A binder for this site has to cover oily and aromatic side chains while also satisfying the exposed backbone and charged residues among them. Burying a nonpolar surface is generally favorable, but taking water from a polar group is costly unless a new partner replaces it. The target is a bacterial GIY-YIG domain-containing protein, and the binder is an antibody Fv.

Target sequence: MQPAIYILCNRHRNVLYTGVTSNLTKRIYEHKKKLIPGFTLKYNVDQLVYYELFEMMSDAIYREKMIKKSLE

Starting design: VH: EVQLLESGGGLVRPGGSLRLSCAASEFTFNLLQDVWVRQAPGKGLEWVSAIRGTGNNAYYADSVKSRFTISRDNSKNTLYLQMNSLRAEDTAVYYCARQQLRNGRLRILWGRGTLVTVSS VL: QSVLTQPPSVSAAPGQKVAVSCSGSSSNIIFFLVSWYQQLPGTAPKLLIYDGKPPDSGIPDRFSGSKSGTSATLGITGLQTGDEADYYCGTQLFSGNTNVFGGGTRLTVL

A model of the two together, with the target as the first chain:
């Protein structure tokens, strides 16, 4: 288990998505294979542009929230 | 437009120290990370160090680990690289770079570089 | 040894096209966005491409990026003498534990 945040974009870089996971490699694979329904599938958001690893999931969740506020 | 400007380079003897600075022209709340990248004369780009988020999450290339320290003073909007125990192979142009979110878009900015020469 | 491999040089005449290759592995090129940087002599690197063309970049359409398997390619058409530069590929520019740049390719326009 490796807490991480990640940021995806579409190919034109005008749509961003921020997520948190305990397994970055598996989660990115799922996005690339269109196995996760919702926003990222609808808008073809599957290009990884940033990630950050954490010791504790609570820290990753906090960081994700702060990044999401900056996107609004 | 945000600009990055490095300073503090110069000529130093092996075993010496230098502190590089990278001043950003405006404060950035949406900072993802700051990094140092170097380029030895006639060589390619080499990642040196990164500081991520607003915390103390610093990372280093093996070639500089324990000798270099990256830090950031957010009140002065300035990134630092403290370089100790310098060696001839540390001779390079040092660039700072910033990955940030601005207006909902991902941006990568590069400074213009500062030269560090380590020579007897 | 370099994680990403580029040819040391390529050349072509003005008006022609070239491709600059960047070979990696499944742990980098397949999963992460591949970046391309142009470095004109005596200048800092400039971001050209994030797998495609960044918005608001001012980068001409004759620059393009693509990837297939563990390989990425920078394409340049309509070559101009001002395109003569060093070109670097990178994955995850800010990786903590690895050098994520290719060794660079010198483009000569003859």
């Amino acid at each position: 288990m490796q807490p991480a945040i990640y940021i995806l974009c579409n190919r034109h870089r005008n749509v961003l998505y921020t997520g948190v996971t305990s397994n970055l490699t598996k989660r990115i694979y799922e996005h690339k294979k269109k196995l996760i329904p919702g926003f990222t599938l609808k808008y073809n958001v599957d290009q990884l542009v940033y990630y950050e690893l954490f010791e504790m999931m609570s820290d990753a969740i906090y960081r994700e929230k702060m990044i999401k506020k900056s996107l609004e | 437009e945000v600009q990055l400007l490095e300073s503090g380079g110069g000529l130093v003897r092996p075993g010496g120290s230098l502190r590089l600075s990278c001043a950003a022209s405006e404060f950035t709340f949406n900072l993802l990370q700051d990094v140092w990248v170097r380029q030895a004369p006639g060589k390619g780009l080499e990642w040196v160090s990164a500081i991520r988020g607003t915390g103390n999450n610093a990372y280093y290339a093996d070639s500089v680990k324990s000798r270099f320290t990256i830090s950031r003073d957010n009140s002065k909007n300035t990134l630092y690289l403290q370089m100790n125990s310098l060696r001839a192979e540390d001779t390079a142009v040092y660039y700072c770079a910033r990955q940030q979110l601005r207006n909902g878009r991902l941006r990568i900015l590069w400074g213009r570089g500062t030269l560090v020469t380590v020579s007897s | 040894q370099s994680v990403l491999t580029q040819p040391p040089s390529v050349s072509a005449a003005p008006g022609q096209k070239v491709a600059v290759s960047c070979s990696g592995s499944s742990s980098n090129i397949i999963f992460f966005l591949v970046s391309w940087y142009q470095q004109l002599p005596g200048t800092a690197p400039k971001l050209l491409i994030y797998d495609g063309k960044p918005p608001d970049s001012g980068i001409p359409d004759r620059f393009s990026g693509s990837k297939s398997g563990t390989s990425a390619t920078l394409g340049i058409t309509g070559l101009q003498t001002g395109d003569e530069a060093d070109y670097y590929c990178g994955t995850q520019l800010f990786s903590g534990n690895t050098n994520v740049f290719g060794g660079g390719t010198r483009l000569t326009v003859l």

Every verdict on binding, like every structure here, comes from prediction rather than measurement. Numbering runs sequentially along each chain, not by an antibody scheme. Binder residues are marked heavy-chain or light-chain, and all others belong to the target. Each trial is compared with the incumbent, the best design so far.

## Trial 1

What does glycine in place of heavy-chain Asn56 do? The calculation is indifferent, and the starting design remains the incumbent. Neither residue makes steady contact from this CDR-H2 position. Elsewhere, heavy-chain Thr54 now meets Arg63 and light-chain Ser95 meets Tyr51, to no net benefit.

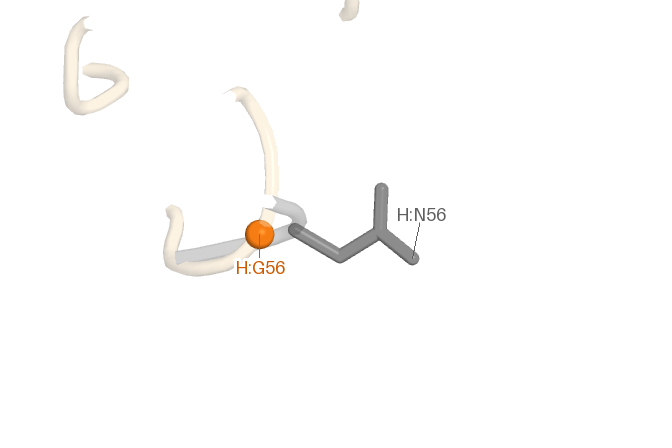
Glycine in place of heavy-chain Asn56, with no target residue near enough to draw; close-ups show the old side chain gray, the new one orange and target residues blue. In every panel, a dashed line is a polar contact in that particular model; the discussion ignores those that don't recur across predictions.

## Trial 2

How does asparagine in place of heavy-chain Gly104 fare? It comes out level and is not kept. This CDR-H3 glycine only grazes Leu16 and Leu71. Asparagine also brushes Arg13 and Asn14 but settles against none of them.

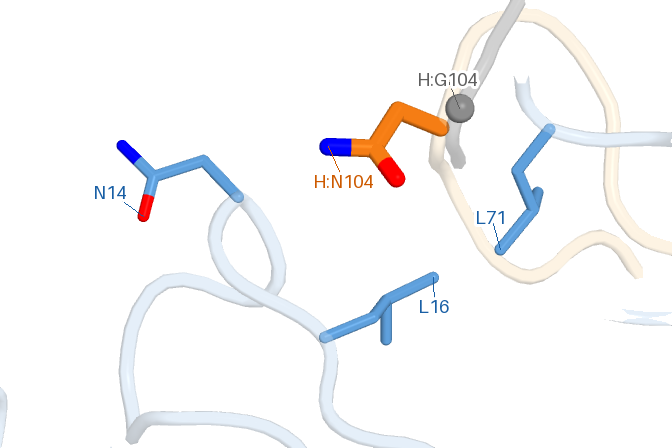
Asparagine in place of heavy-chain Gly104, with target Asn14, Leu16 and Leu71.

## Trial 3

What follows from aspartate in place of heavy-chain Leu32? The calculation has no clear preference, so the incumbent stays. The CDR-H1 leucine lies against Ile7, Tyr50 and Ile67, whereas aspartate finds no lasting partner. The binder shifts, however, and heavy-chain Leu31 takes over Ile7 and Tyr50. That stand-in may explain why the mutation is tolerated.

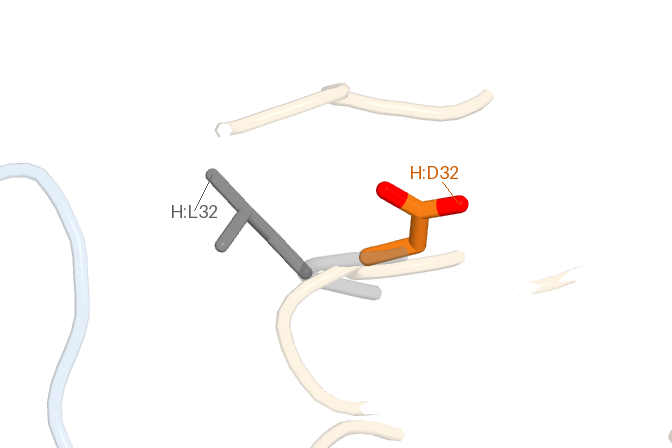
Aspartate in place of heavy-chain Leu32, with the old binder overlaid on the new pose and no target residue near enough to draw.

## Trial 4

What about arginine in place of light-chain Gln92? It is disfavored by the calculation and dropped. The CDR-L3 glutamine rests against Tyr51 and hydrogen-bonds to it. A longer, charged side chain may fit poorly here, but the variant's placement is too uncertain to tell.

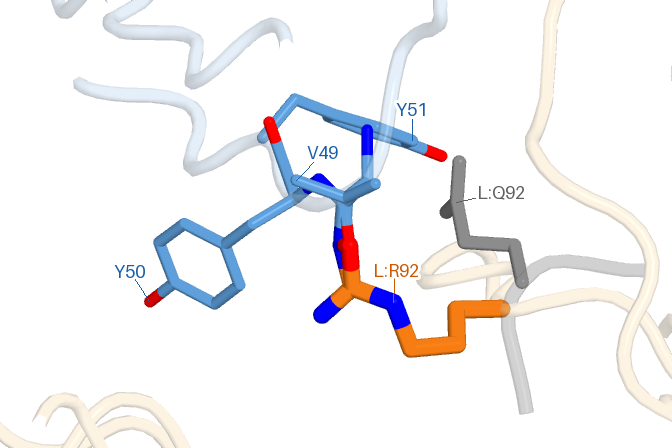
Arginine in place of light-chain Gln92, with target Val49, Tyr50 and Tyr51.

## Trial 5

How does valine in place of light-chain Leu33 compare? The result is a tie, leaving the incumbent in place. Valine trades contact with Arg13 for packing against Leu48, and still touches Gln47 and Val49. The backbone-to-backbone hydrogen bond from this CDR-L1 position to Leu48 survives, which plausibly matters more than side-chain length.

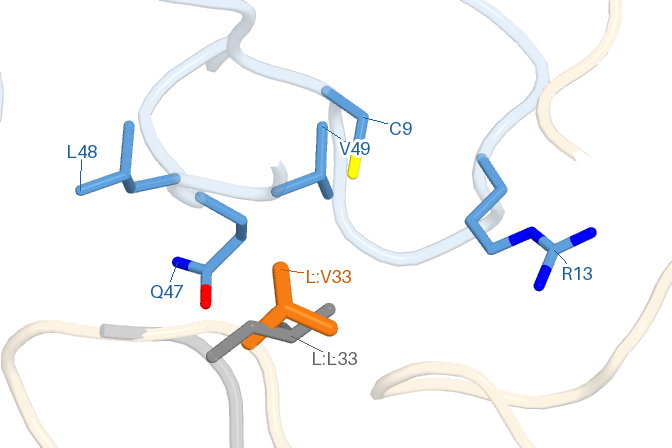
Valine in place of light-chain Leu33, with target Cys9, Arg13, Gln47, Leu48 and Val49.

## Trial 6

What happens with phenylalanine in place of both heavy-chain Asn30 and heavy-chain Leu31, plus glutamate in place of light-chain Gly52? The prediction hardly moves, and none is kept. Heavy-chain Phe30 retains contact with Ser70 and reaches Ile67, but heavy-chain Leu32 lets go of Ile67. The other new side chains find no steady partners, so the added bulk seems mostly to redistribute contact.

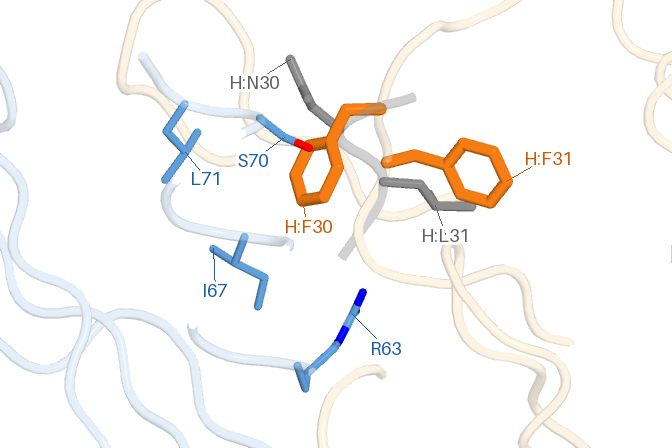
Phenylalanine in place of heavy-chain Asn30 and heavy-chain Leu31, with target Arg63, Ile67, Ser70 and Leu71.

## Trial 7

Where does aspartate in place of heavy-chain Asn30 leave the design? About where it was, and the incumbent holds. Both side chains sit against Ser70, and aspartate adds a hydrogen bond to it. That bond may do little more than repay the cost of taking water from a carboxylate.

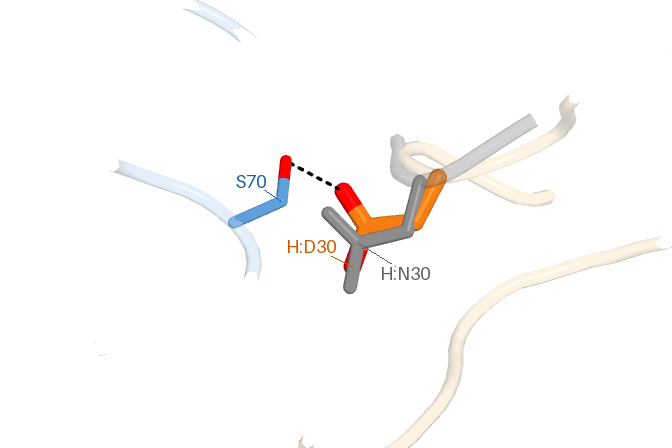
Aspartate in place of heavy-chain Asn30, with target Ser70.

## Trial 8

What is the effect of glutamate in place of light-chain Pro55? Neither favored nor disfavored, it is set aside. Proline's contact with His12 gives way to a salt bridge with Arg13. Water competes well for charged groups, so this CDR-L2 exchange may be an even trade.

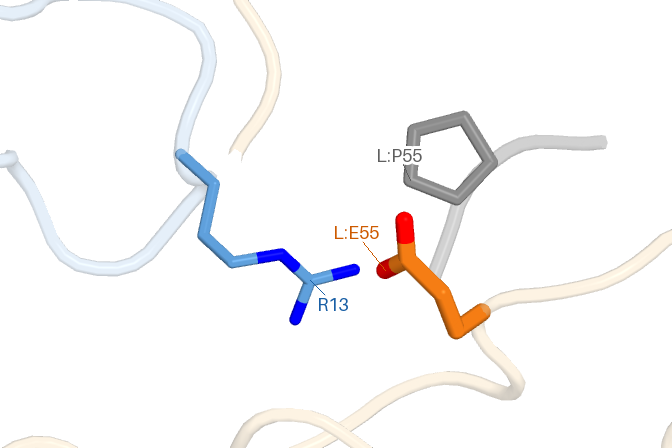
Glutamate in place of light-chain Pro55, with target Arg13 and the old binder overlaid on the new pose.

## Trial 9

How is tyrosine in place of light-chain Lys53 received? It draws level and does not replace the incumbent. Lysine only skims Arg13, while the ring lies against Arg11 and Gln47. The binder also shifts, breaking the hydrogen bonds from heavy-chain Leu32 to Tyr50 and from heavy-chain Gln99 to Val49. Gains and losses appear to cancel.

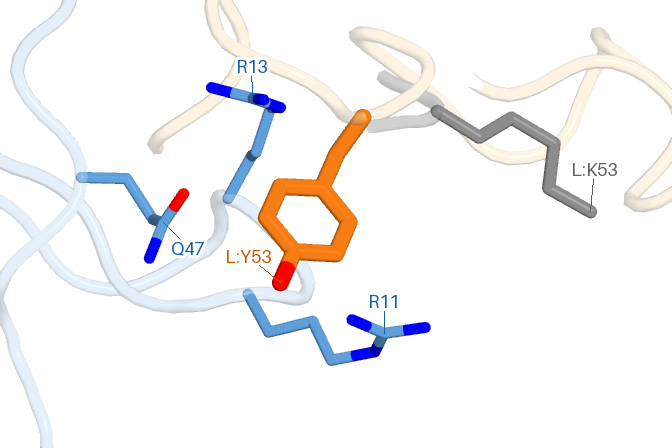
Tyrosine in place of light-chain Lys53, with target Arg11, Arg13 and Gln47 and the old binder overlaid on the new pose.

## Trial 10

What comes of serine in place of heavy-chain Leu101, tyrosine in place of heavy-chain Gly104 and leucine in place of light-chain Phe31? The calculation disfavors the set, which is discarded. In the incumbent, heavy-chain Leu101 covers Leu71, and light-chain Phe31 covers Thr25 and Ile28. Shrinking both could cost nonpolar packing, but the variant has no reliable modelled arrangement, and no single mutation can be blamed.

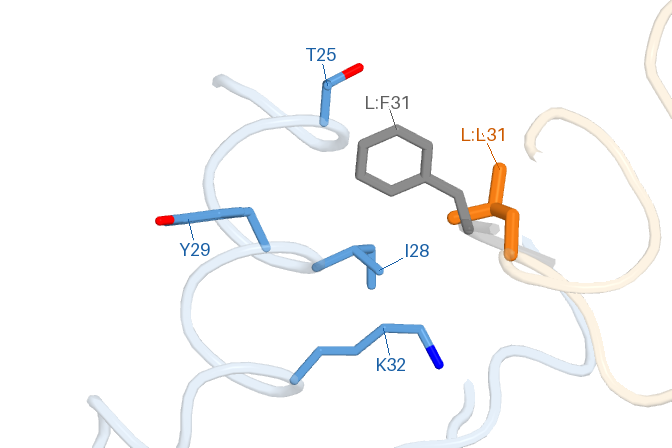
Leucine in place of light-chain Phe31, with target Thr25, Ile28, Tyr29 and Lys32.

## Trial 11

And phenylalanine in place of heavy-chain Leu101, serine in place of light-chain Phe32 and arginine in place of light-chain Tyr50? Together they are disfavored, so the incumbent stands. The original leucine contacts Leu71, the phenylalanine Leu48 and Tyr51, and the framework tyrosine Arg13. Losing a ring or placing a positive charge near Arg13 could each hurt, though the prediction cannot position this variant dependably.

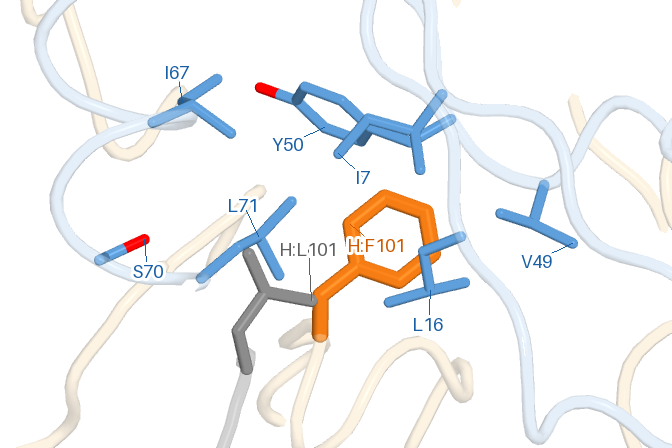
Phenylalanine in place of heavy-chain Leu101, overlaid on the earlier design's pose, with target residues including Leu16, Val49 and Leu71.

## Trial 12

What does tryptophan in place of light-chain Ile30 do? It is favored by the calculation, and this variant becomes the incumbent. Isoleucine scarcely reaches Lys32. Tryptophan lies against both Tyr29 and Lys32, and its backbone hydrogen-bonds to Lys32. The broad indole ring probably suits this helix because it can cover an aromatic neighbor and the hydrocarbon stem of a lysine together. The gain comes even though heavy-chain Leu32 loses touch with Arg63 and Ile67.

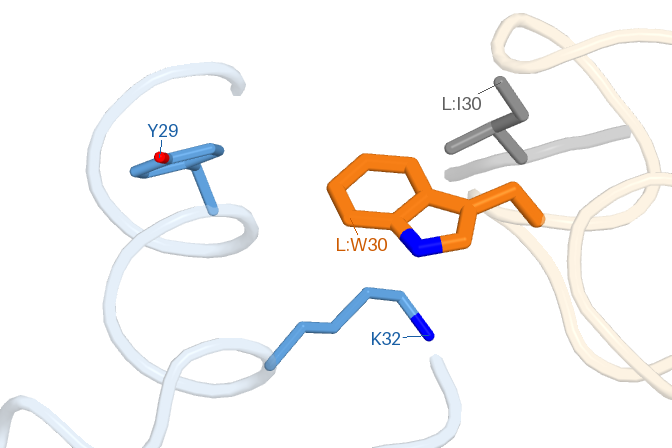
Tryptophan in place of light-chain Ile30, with target Tyr29 and Lys32.

## Trial 13

How do leucine in place of heavy-chain Gln99, asparagine in place of heavy-chain Gly104 and glycine in place of light-chain Phe94 fare? This combination is disfavored and left behind. Leucine touches target Tyr50 but cannot reproduce glutamine's hydrogen bond to the Val49 backbone, and glycine gives up a faint contact with Tyr51. The asparagine, now against Leu16, is neutral alone in the starting design, so suspicion falls on the other mutations without separating them.

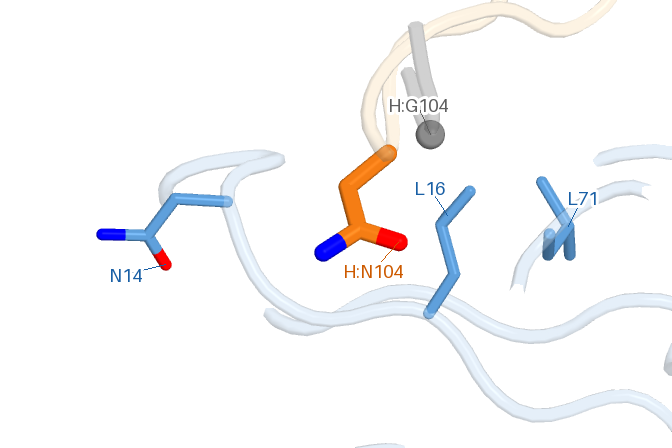
Asparagine in place of heavy-chain Gly104, with target Asn14, Leu16 and Leu71.

## Trial 14

What about aspartate in place of light-chain Lys53? The calculation sees little difference, and the incumbent is unchanged. Lysine only brushes His12, whereas aspartate hydrogen-bonds to it and uses its backbone to bond with Arg13. An acid looks well matched to this basic loop, and the contacts do not explain the absence of a gain.

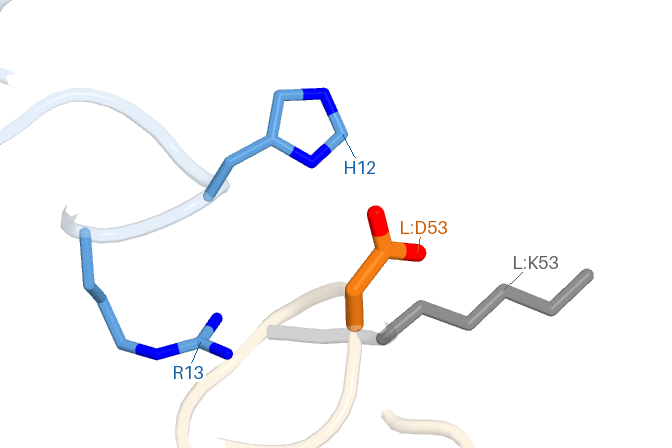
Aspartate in place of light-chain Lys53, with target His12 and Arg13.

## Trial 15

How does isoleucine in place of light-chain Leu33 compare? It is roughly equivalent, so leucine stays. Isoleucine loses Cys9 and Arg13 but lies along Gln47, Leu48 and Val49, keeping the backbone bond to Leu48. As with valine, an aliphatic side chain that preserves this pairing seems sufficient.

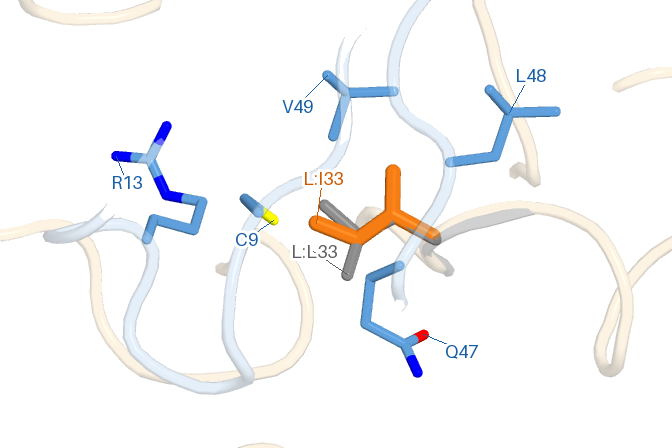
Isoleucine in place of light-chain Leu33, with target Cys9, Arg13, Gln47, Leu48 and Val49.

## Trial 16

What results from methionine in place of heavy-chain Leu32? The calculation disfavors it, and leucine is retained. Methionine keeps the packing and backbone bond with target Tyr50 but loses Ile7, while light-chain Leu33 slips off Arg13. Leaving Ile7 uncovered may be the cost: in the tolerated aspartate variant a neighboring leucine fills in, and no such rescue appears here.

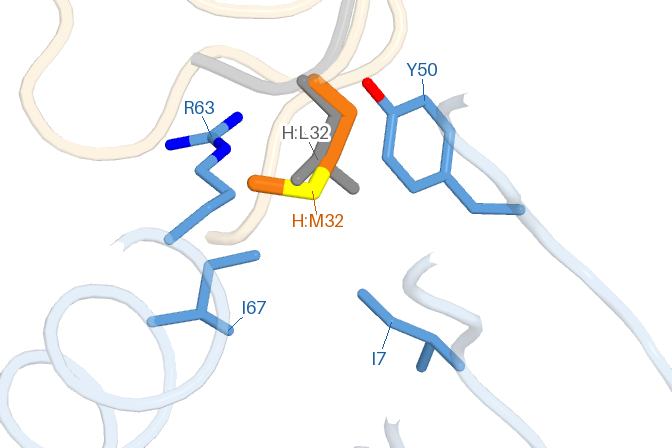
Methionine in place of heavy-chain Leu32, with target Ile7, Tyr50, Arg63 and Ile67.

## Trial 17

What happens with tyrosine in place of both heavy-chain Phe29 and heavy-chain Leu31, plus asparagine in place of heavy-chain Leu32? The set is strongly disfavored and goes no further. Asparagine abandons target Ile7 and Tyr50, and heavy-chain Tyr31 settles on Ile67 and Ser70 instead of filling the vacancy. Heavy-chain position 29 has no steady contact before or after, and heavy-chain Leu101 loses Leu71. Lost nonpolar packing is a likely cause, though each mutation's share is unknown.

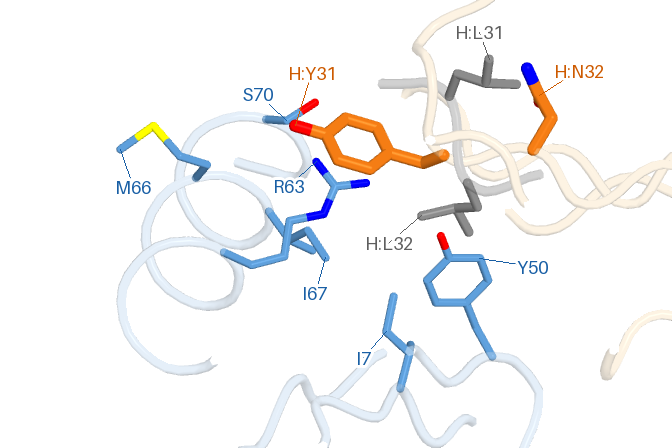
Tyrosine in place of heavy-chain Leu31 and asparagine in place of heavy-chain Leu32, with target residues including Ile7, Tyr50, Ile67 and Ser70.

## Trial 18

What comes of glycine in place of heavy-chain Thr54, threonine in place of heavy-chain Gly55 and aspartate in place of light-chain Lys53? The calculation favors the combination, and all three enter the incumbent. Previously this stretch of CDR-H2 only grazes Glu52 and Arg63. Now both positions hydrogen-bond to Glu52 through their backbones, while threonine adds a side-chain bond and rests against Glu52 and Phe54. Backbone amides and a hydroxyl are natural partners for a carboxylate. Heavy-chain Asn30 also gains contact with Met66.

The aspartate hardly reaches His12 and is neutral alone, which points toward the heavy-chain pair, although neither member is tested separately.

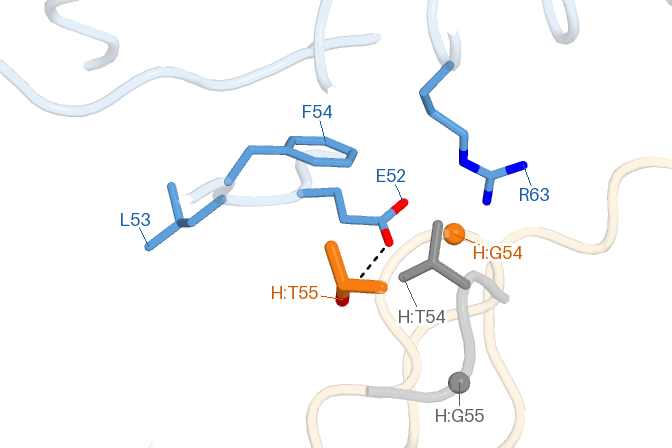
Glycine in place of heavy-chain Thr54 and threonine in place of heavy-chain Gly55, with target Glu52, Leu53, Phe54 and Arg63 and the old binder overlaid on the new pose.

## What the target asks of a binder

The best design overall carries light-chain Trp30, light-chain Asp53, heavy-chain Gly54 and heavy-chain Thr55. The calculation favors it over the start by a wide margin and predicts its interface with confidence.

Final design: VH: EVQLLESGGGLVRPGGSLRLSCAASEFTFNLLQDVWVRQAPGKGLEWVSAIRGGTNNAYYADSVKSRFTISRDNSKNTLYLQMNSLRAEDTAVYYCARQQLRNGRLRILWGRGTLVTVSS VL: QSVLTQPPSVSAAPGQKVAVSCSGSSSNIWFFLVSWYQQLPGTAPKLLIYDGDPPDSGIPDRFSGSKSGTSATLGITGLQTGDEADYYCGTQLFSGNTNVFGGGTRLTVL

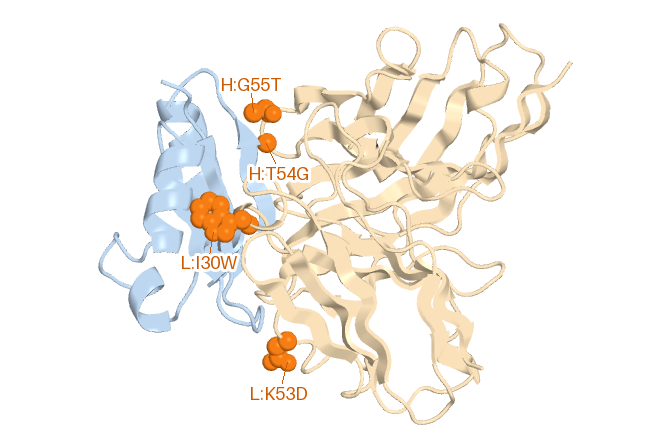
The whole final complex, with the target pale blue, the binder pale orange and side chains that differ from the start as orange spheres.

The predictions favor a binder that follows the target strand from Gln47 to Glu52 with both packing and hydrogen bonds. Light-chain position 33 pairs with the Leu48 backbone and accepts leucine, valine or isoleucine. Heavy-chain Gln99 and heavy-chain Arg52 offer polar side chains to the backbone of Val49 and Tyr51, respectively. A CDR-H1 leucine covers target Ile7 and Tyr50, heavy-chain Leu101 covers Leu71, and light-chain Phe31 and light-chain Phe32 supply rings around Ile28, Leu48 and Tyr51.

The predicted gains extend that core, with a large aromatic at light-chain position 30 against Tyr29 and Lys32 and, apparently, a glycine and threonine in CDR-H2 around Glu52. Isolated new polar contacts to His12, Arg13 or Ser70 bring no clear computed benefit. The predictions argue against arginine at light-chain position 92, against combinations that strip the CDR-L1 rings or the bond from heavy-chain Gln99, and against replacing heavy-chain Leu32 when nothing else covers Ile7.